A nanobody against an ArsR family regulator from Serinicoccus hydrothermalis

The surface covered by this nanobody was a largely polar patch on an ArsR family transcriptional regulator from Serinicoccus hydrothermalis, comprising two helices, the loop between them and a nearby turn between strands. All structures and binding effects described here were computed, and none was measured.

Target sequence: MMNRLGRAMADPTRSRILMTLLERPAYPAELARDLDLTRSNVSNHLACLRDCGIVVGEPEGRQTRYEITDAHLARALNALVETTLAVDEDAPCLDPACPVQGCCESAGEMR

Starting nanobody sequence: QVQLQESGGGLVQAGGSLRLSCAASGSTDRIIDTGWYRQAPGKEREFVAGIDRRGNTDYADSVKGRFTISRDNDTVYLQMNSLKPEDTAVYYCAAYAYVGDDEYGEEEYWGQGTQVTVSS

Backbone model:
């Protein structure tokens, strides 16, 4: 469970989609427009989130509305967002010995 | 209604290049984006690259730096460089297009596929 959530959130694009769905349900074309993503790439990420059990797609005729699967999950993700929003994106990690990949933000292409 | 026609597939040596074309006809003004997908024998279809009307492009990690998607009017191209045997697959062009009166009503359209074979 925890590792599945971690893998789902580790992709920057997938995280942006998740953050949007935490605010309200959304349609794939809406997500693509609002996040400046191709519609095809949004589907790729939504399929991953659905297969992980994080989101559900509800058919509405020719539209499909996506939302977080469960209210407990939505509350947990909102709590995580509040924690991560305390991080200043413009103040990179200054610990040169940090062993955790992705823990300290970097401008480099080493990842 | 949108119709998609792929062309440009073929046999190529590893390290070589191919350029695929996807010509769209019909209600092309309603297209949201056009993408390339591929399916190798015994594997699931996978996303390769996409391009929308605004010019945003997205690529699968396995092809970044080697493949370039571009669009000229109603034709979408996939330039495939530094080809590898694992790129061997049937390549499909697909498009999402708005349909009906709903704000986000859409349908998905597919081409027939074009074979790309990369020999070692």
């Amino acid at each position: 469970m925890m590792n599945r959530l971690g893998r789902a959130m580790a992709d920057p694009t997938r995280s942006r989609i998740l953050m949007t769905l935490l605010e309200r349900p959304a349609y794939p074309a809406e997500l693509a427009r609002d996040l400046d993503l191709t519609r095809s790439n949004v589907s790729n990420h939504l399929a991953c989130l659905r297969d992980c059990g994080i989101v559900v797609g509800e058919p509405e005729g020719r539209q499909t509305r996506y939302e977080i699967t469960d209210a407990h999950l939505a509350r947990a993700l909102n709590a995580l967002v509040e924690t991560t929003l305390a991080v200043d994106e413009d103040a990179p990690c200054l610990d040169p010995a940090c062993p955790v990949q992705g823990c300290c933000e970097s401008a480099g292409e080493m990842r | 209604q949108v119709q998609l026609q792929e062309s440009g597939g073929g046999l190529v040596q590893a390290g070589g290049s191919l350029r695929l074309s996807c010509a769209a006809s019909g209600s092309t003004d309603r297209i949201i984006d056009t993408g390339w997908y591929r399916q190798a024998p015994g594997k699931e279809r996978e996303f390769v690259a996409g391009i929308d009307r605004r010019g945003n492009t997205d690529y699968a990690d396995s092809v970044k730096g080697r493949f370039t998607i571009s669009r000229d009017n109603d034709t979408v191209y996939l330039q495939m460089n530094s080809l590898k045997p694992e790129d061997t697959a049937v390549y499909y062009c697909a498009a999402y297009a708005y349909v009906g009166d709903d704000e986000y009503g859409e349908e998905e359209y597919w081409g027939q596929g074009t074979q790309v074979t990369v020999s070692s």

Residues are numbered sequentially along each chain, without an antibody numbering scheme. In the starting model, the nanobody's CDR1 and CDR2 gathered around target T38, R39 and S40, where the loop entered the second helix. CDR3 reached from there to target Y27 through R33 and to R62 and Q63. Each variant was built on the best design so far, called the reference, and compared with it. All mutations were in the nanobody.

On prediction, D33Y made binding much weaker. In CDR1, D33 had hydrogen-bonded to the backbone of target R39 and S40 and to the S40 side chain, whereas the variant had no reliable bound arrangement. The first turn of a helix exposes backbone NH groups that suit a small carboxylate, and tyrosine probably could not serve them.

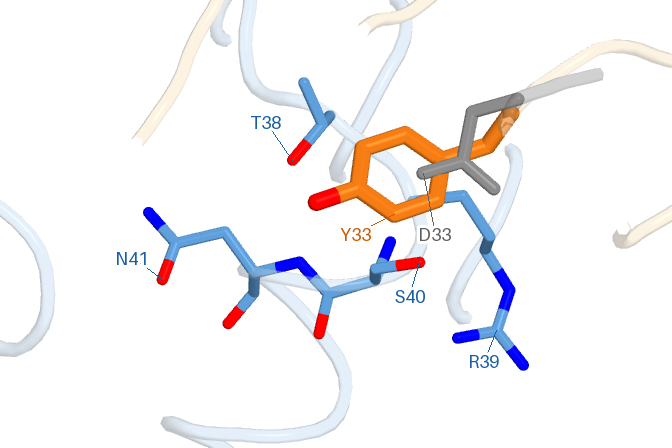
D33Y laid onto the reference pose near target T38 to N41, with the old side chain gray, the new one orange and target residues blue. In every panel, a dashed line is a polar contact in that particular model; some don't hold up in repeat predictions, and the text doesn't count them.

The predicted outcome for G105D, relative to the reference, was a loss. This CDR3 glycine had only grazed target R62 and Q63. Aspartate packed against R62, and nanobody E103 gained a salt bridge to target R33. However, nanobody I32 and D33 lost contacts with target R39, as did Y98 with target A29, suggesting that the loops had shifted.

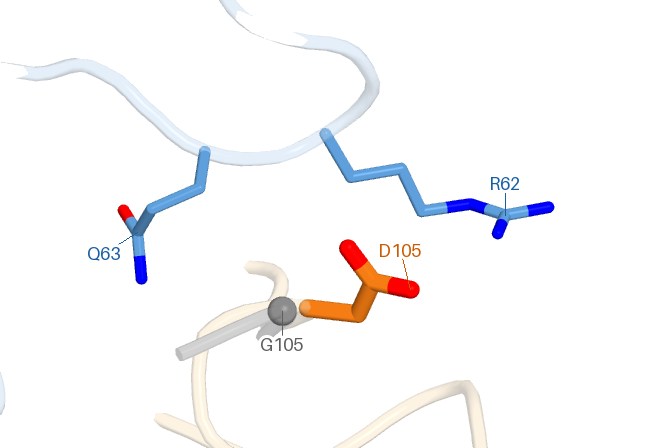
G105D beside target R62 and Q63.

Computed affinity following G105P turned out far lower, and the complex could not be modelled with confidence. Proline restricts the backbone far more than glycine does. With aspartate also unfavorable, CDR3 may have depended on glycine's conformational freedom here.

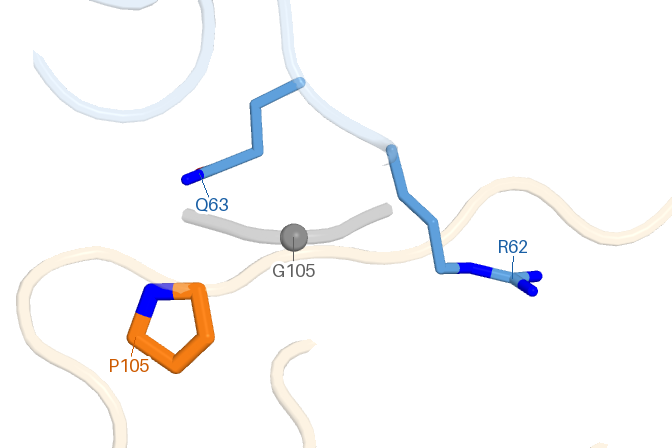
G105P beside target R62 and Q63.

Here G35E+D58N+Y104I sharply lowered predicted binding, leaving no dependable pose. G35 in CDR1 had lain at the edge of target S40, and D58 in CDR2 had hydrogen-bonded to target T38 and N41. Y104 in CDR3 had covered target Y27, A29, E30 and Q63 and hydrogen-bonded to R33. Added bulk, a lost charge or a lost ring could each have been responsible.

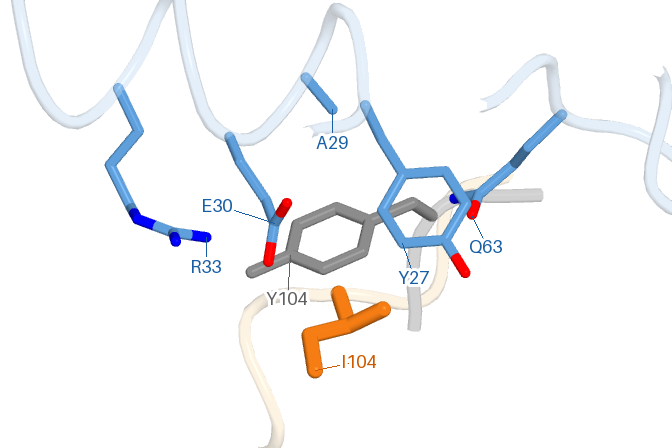
Y104I among target Y27, A29, E30, R33 and Q63.

With R54V+D58E+Y96M, predicted binding suffered badly, and the nanobody's placement became uncertain. R54 in CDR2 had formed a salt bridge with target D36 and hydrogen bonds to the backbone of A32, R33 and L37, which valine's side chain could not supply. Methionine lacked the hydroxyl of CDR3 residue Y96, a partner for target S43, while glutamate lengthened the acid facing T38. Their separate costs were unresolved.

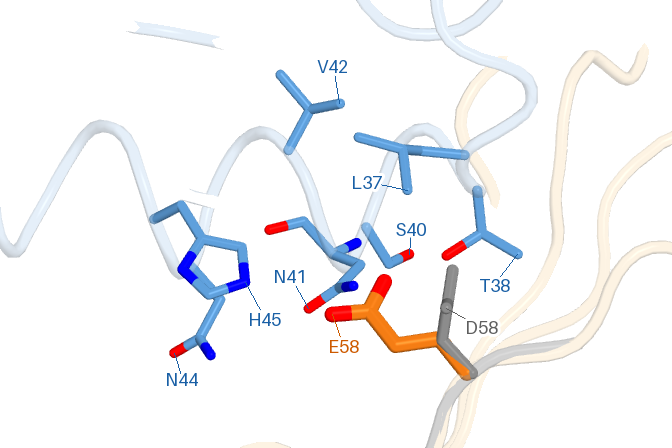
D58E laid onto the reference pose near target T38, S40 and N41.

By the prediction, Y96S+E107N would make binding much weaker. Y96 had rested against target R39 and S40 while reaching S43, and E107, also in CDR3, had paired with target R62. No convincing complex emerged, plausibly because serine was too short, asparagine lacked the charge, or both.

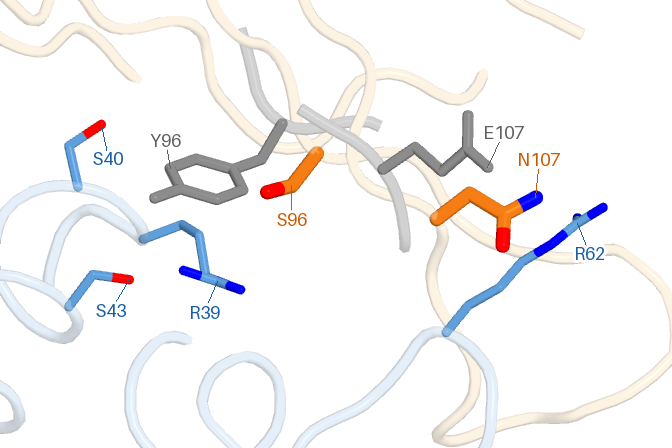
Y96S+E107N with target R39, S40, S43 and R62.

The computed result for D33R+Y96Q was a heavy loss against the reference, again without a trustworthy pose. Both original residues had held target R39 and S40. Arginine brought a positive charge to a helix end that generally favors negative ones, and glutamine removed the aromatic face, so either could have disrupted the site.

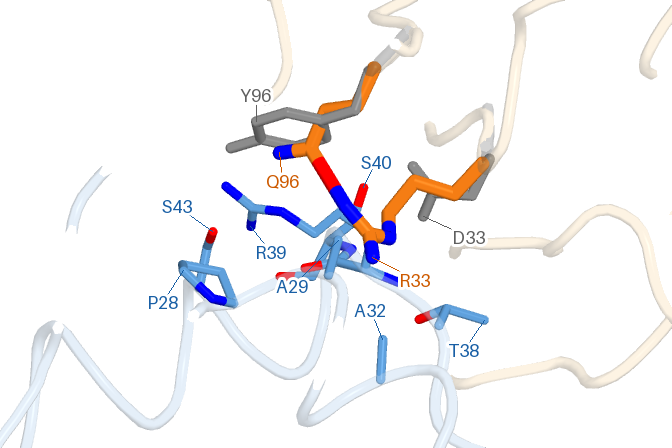
D33R+Y96Q laid onto the reference pose around target R39, S40 and S43.

Predicted affinity after N56T+Y104W came out higher, and this variant became the reference. In CDR2, N56 had scarcely met target D36, L37 and T38, whereas threonine packed against L37 and T38. Tryptophan retained the tyrosine's packing and its backbone hydrogen bond to target Q63, and exchanged the hydrogen bond to R33 for packing. Fuller surface contact probably helped, although neither mutation was tested alone.

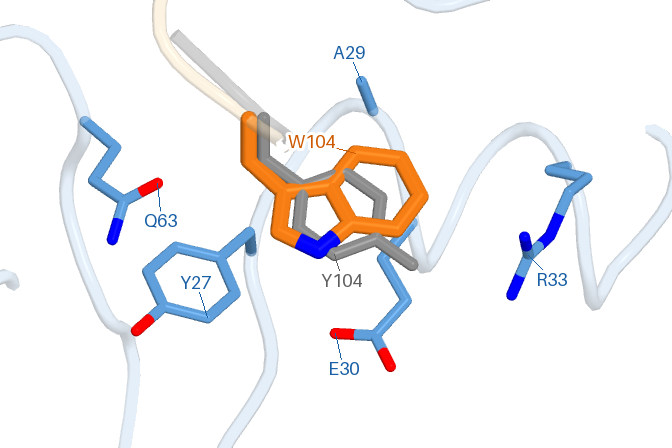
Y104W among target Y27, A29, E30, R33 and Q63.

Here E106Q greatly reduced modelled binding, and no pose could be assigned confidently. E106 in CDR3 had packed and formed a salt bridge with target R39, while its backbone hydrogen-bonded to that of R62. Glutamine has nearly the same shape, which pointed to the negative charge as the important feature.

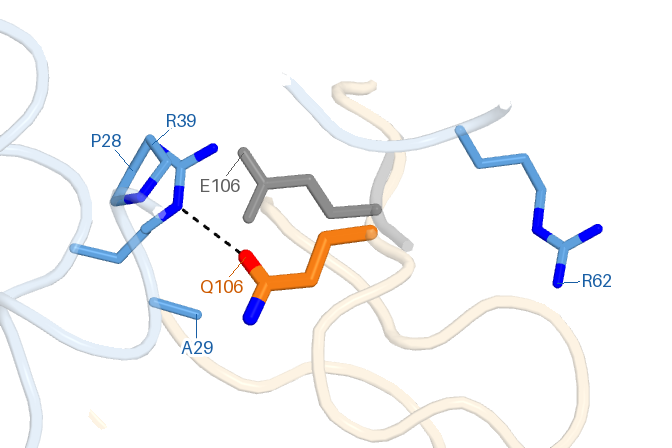
E106Q near target R39 and R62.

In the case of G50S, predicted binding improved, and the serine was carried forward. The CDR2 glycine had made only marginal contact with target T38, but serine both packed against it and hydrogen-bonded to it. Nanobody D33 also gained packing on T38, while framework Y37 lost its hydrogen bond to target S40. A small hydroxyl-bearing side chain apparently suited the space beside the threonine.

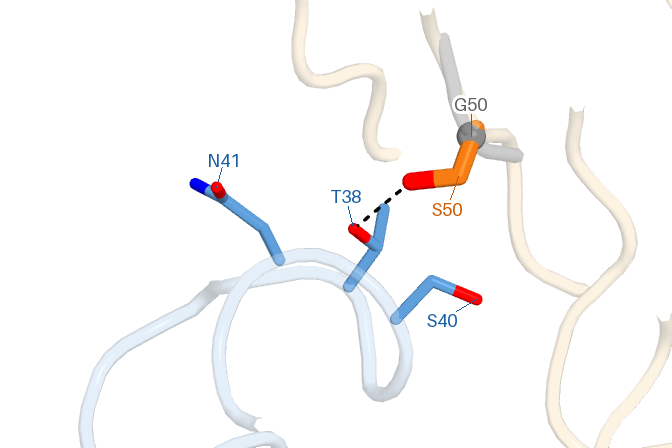
G50S beside target T38, S40 and N41.

On this prediction, E103V would make binding weaker. Both glutamate and valine at this CDR3 position merely brushed target Q63, and nanobody D58 even gained a salt bridge to target R111. The contacts did not explain the decline.

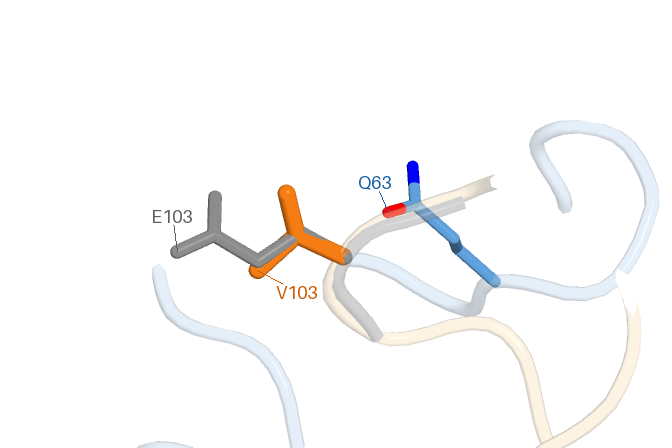
E103V beside target Q63.

The predicted outcome for D102R+W104Y, set against the reference, was a large loss. D102 in CDR3 had packed on target Q63, but arginine found no stable partner, perhaps being repelled by nearby R62. Tyrosine hydrogen-bonded to target E30 but gave up packing on A29 and R33 and the backbone bond to Q63. Nanobody D33, R54 and Y98 each lost a contact too. Since tyrosine had been tolerated in the starting design, the charge reversal was a likely contributor.

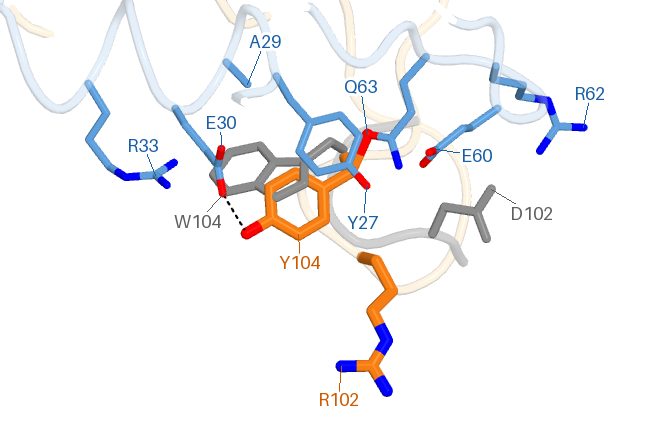
D102R+W104Y with target Y27, A29, E30, R33, R62 and Q63.

Computed affinity following Y96H+E106D turned out about the same, and the reference was retained. Histidine preserved ring packing on target R39 and S40, hydrogen-bonding to S40 instead of S43. Aspartate kept the salt bridge to R39 but lost the backbone bond to target R62, whose backbone now bonded to nanobody D102. Keeping a ring and a charge seemed sufficient, though opposing effects could have cancelled.

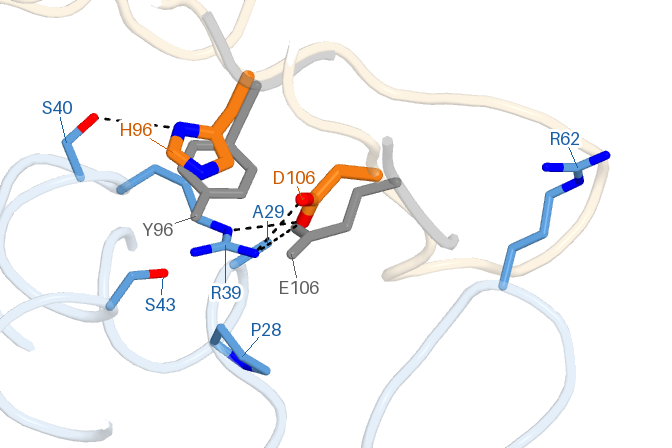
Y96H+E106D with target R39, S40, S43 and R62.

Here D33M+S50R+Y98R lowered predicted binding steeply, and the model gave no credible complex. Methionine removed the carboxylate at target R39 and S40, and arginine replaced the small serine against T38. A second arginine displaced the CDR3 tyrosine that had touched target A29. Lost hydrogen bonds, crowding and positive charge near an arginine-rich surface were all possible causes.

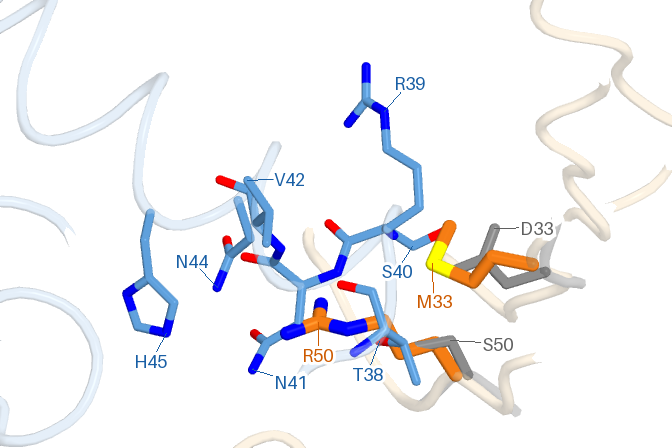
D33M+S50R laid onto the reference pose near target T38, R39, S40 and N41.

As for T57S+Y98D+E106D, predicted binding improved, and all three passed into the reference. Position 57 in CDR2 remained peripheral to target T38, and D98 gave up the tyrosine's contact with A29 without finding another. D106 preserved both the salt bridge to target R39 and the backbone bond to R62. Nanobody D102 gained a bond to the R62 backbone, while I32 lost its packing on R39. Extra negative charge may have complemented the target's arginines, but no single mutation could be credited.

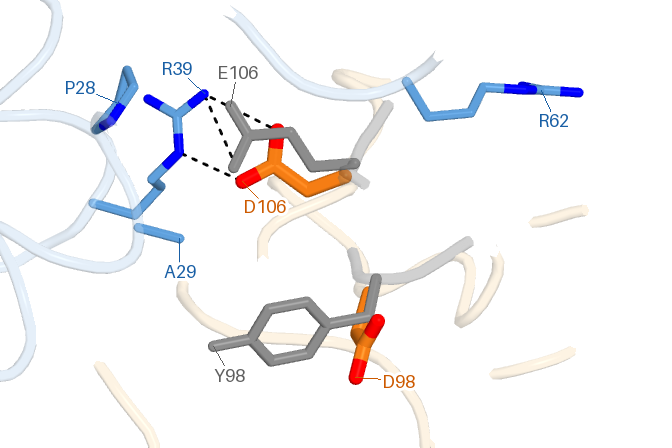
Y98D+E106D near target A29, R39 and R62.

According to the prediction, S50G+I51F would make binding much weaker. Glycine forfeited the serine's hydrogen bond and packing with target T38, which the neighboring position 51 hardly reached as either isoleucine or phenylalanine. Nanobody D33 lost contacts with target T38 and the R39 backbone, and new contacts from Y37 to target S40 did not compensate. The result agreed with the earlier benefit of serine, though phenylalanine may also have disturbed CDR2.

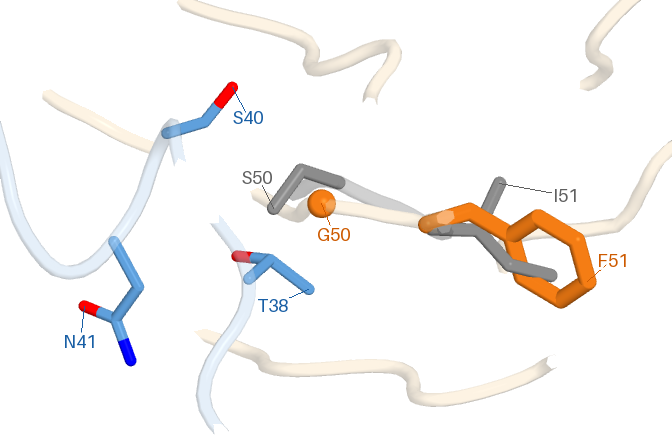
S50G+I51F near target T38, S40 and N41.

The modelled outcome for D33I+D58N+D101S was a severe loss relative to the reference, with no well-defined pose. D33 and D58 had supplied hydrogen bonds along target T38 to N41, whereas D101 in CDR3 had only skimmed target R62. The first two were therefore the likelier causes, although three charges disappeared together.

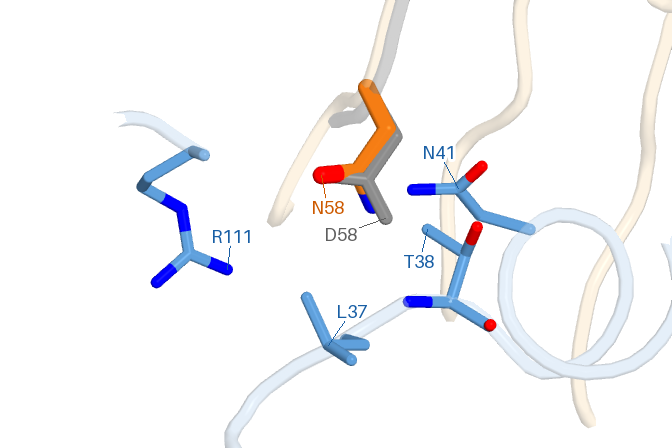
D58N laid onto the reference pose near target L37, T38, N41 and R111.

Predicted affinity following S50A+D58Y proved far lower. Alanine lost the serine's hold on target T38. Tyrosine packed on target S40, N41 and N44 but made none of the aspartate's hydrogen bonds to T38 and N41, and nanobody D33, F47 and R54 each lost a contact. The new packing apparently could not replace the polar network around T38.

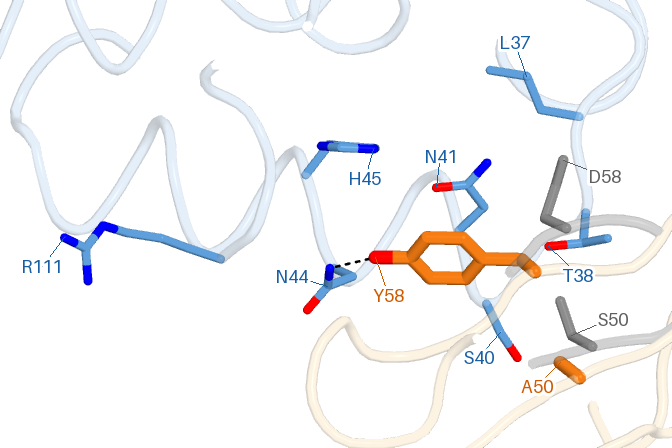
S50A+D58Y with target T38, S40, N41 and N44.

Here D52E markedly lowered predicted binding. D52 in CDR2 had packed on target T38, which glutamate barely reached. Nanobody R54 lost its salt bridge to target D36 and its bond to the A32 backbone, and D33 lost packing on S40. With the charge unchanged, one extra methylene had probably upset the arrangement of the neighboring residues.

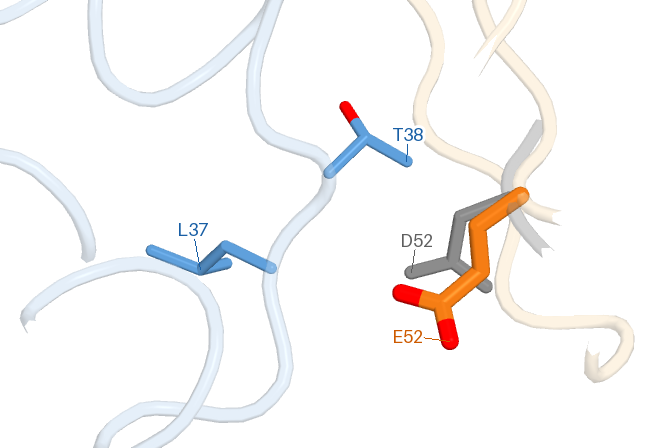
D52E beside target L37 and T38.

The best design overall carried G50S+N56T+T57S+Y98D+Y104W+E106D. It was predicted to bind far better than the starting nanobody, and its interface was modelled with confidence.

Final nanobody sequence: QVQLQESGGGLVQAGGSLRLSCAASGSTDRIIDTGWYRQAPGKEREFVASIDRRGTSDYADSVKGRFTISRDNDTVYLQMNSLKPEDTAVYYCAAYADVGDDEWGDEEYWGQGTQVTVSS

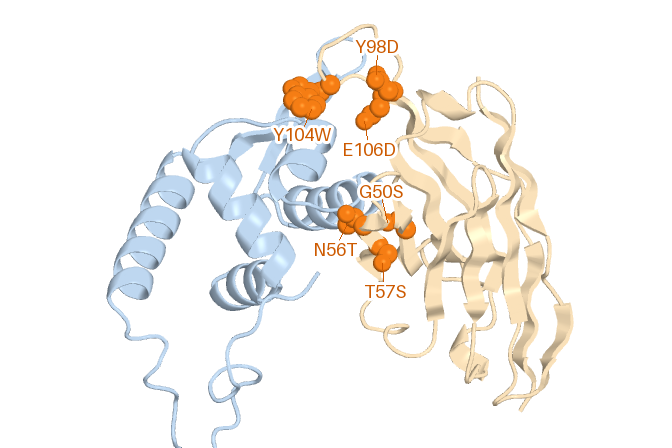
The final complex, with the target pale blue, the nanobody pale orange and the side chains that differ from the start as orange spheres.

The predictions favored, above all, small polar side chains around target T38 to N41: aspartate at nanobody positions 33 and 52, serine at 50 and, on evidence from combined mutations, aspartate at 58 and threonine at 56. Nanobody R54 tied this cluster to target D36 and the adjacent backbone. In CDR3, the favored arrangement was a ring at 96 against target R39 and S40, a broad aromatic at 104 across target Y27, A29, E30, R33 and Q63, glycine at 105, and either acid at 106 for target R39. Acids at 102 and 107 lay toward target R62 and Q63, and glutamate was preferred to valine at 103 despite little contact. The changes to avoid, by these predictions, were longer or bulkier side chains in the cluster around target T38, loss of the charge facing R39, and replacement of the CDR3 glycine. Every variant that introduced an arginine toward this already arginine-rich surface was also predicted to bind much more weakly, although each carried other mutations.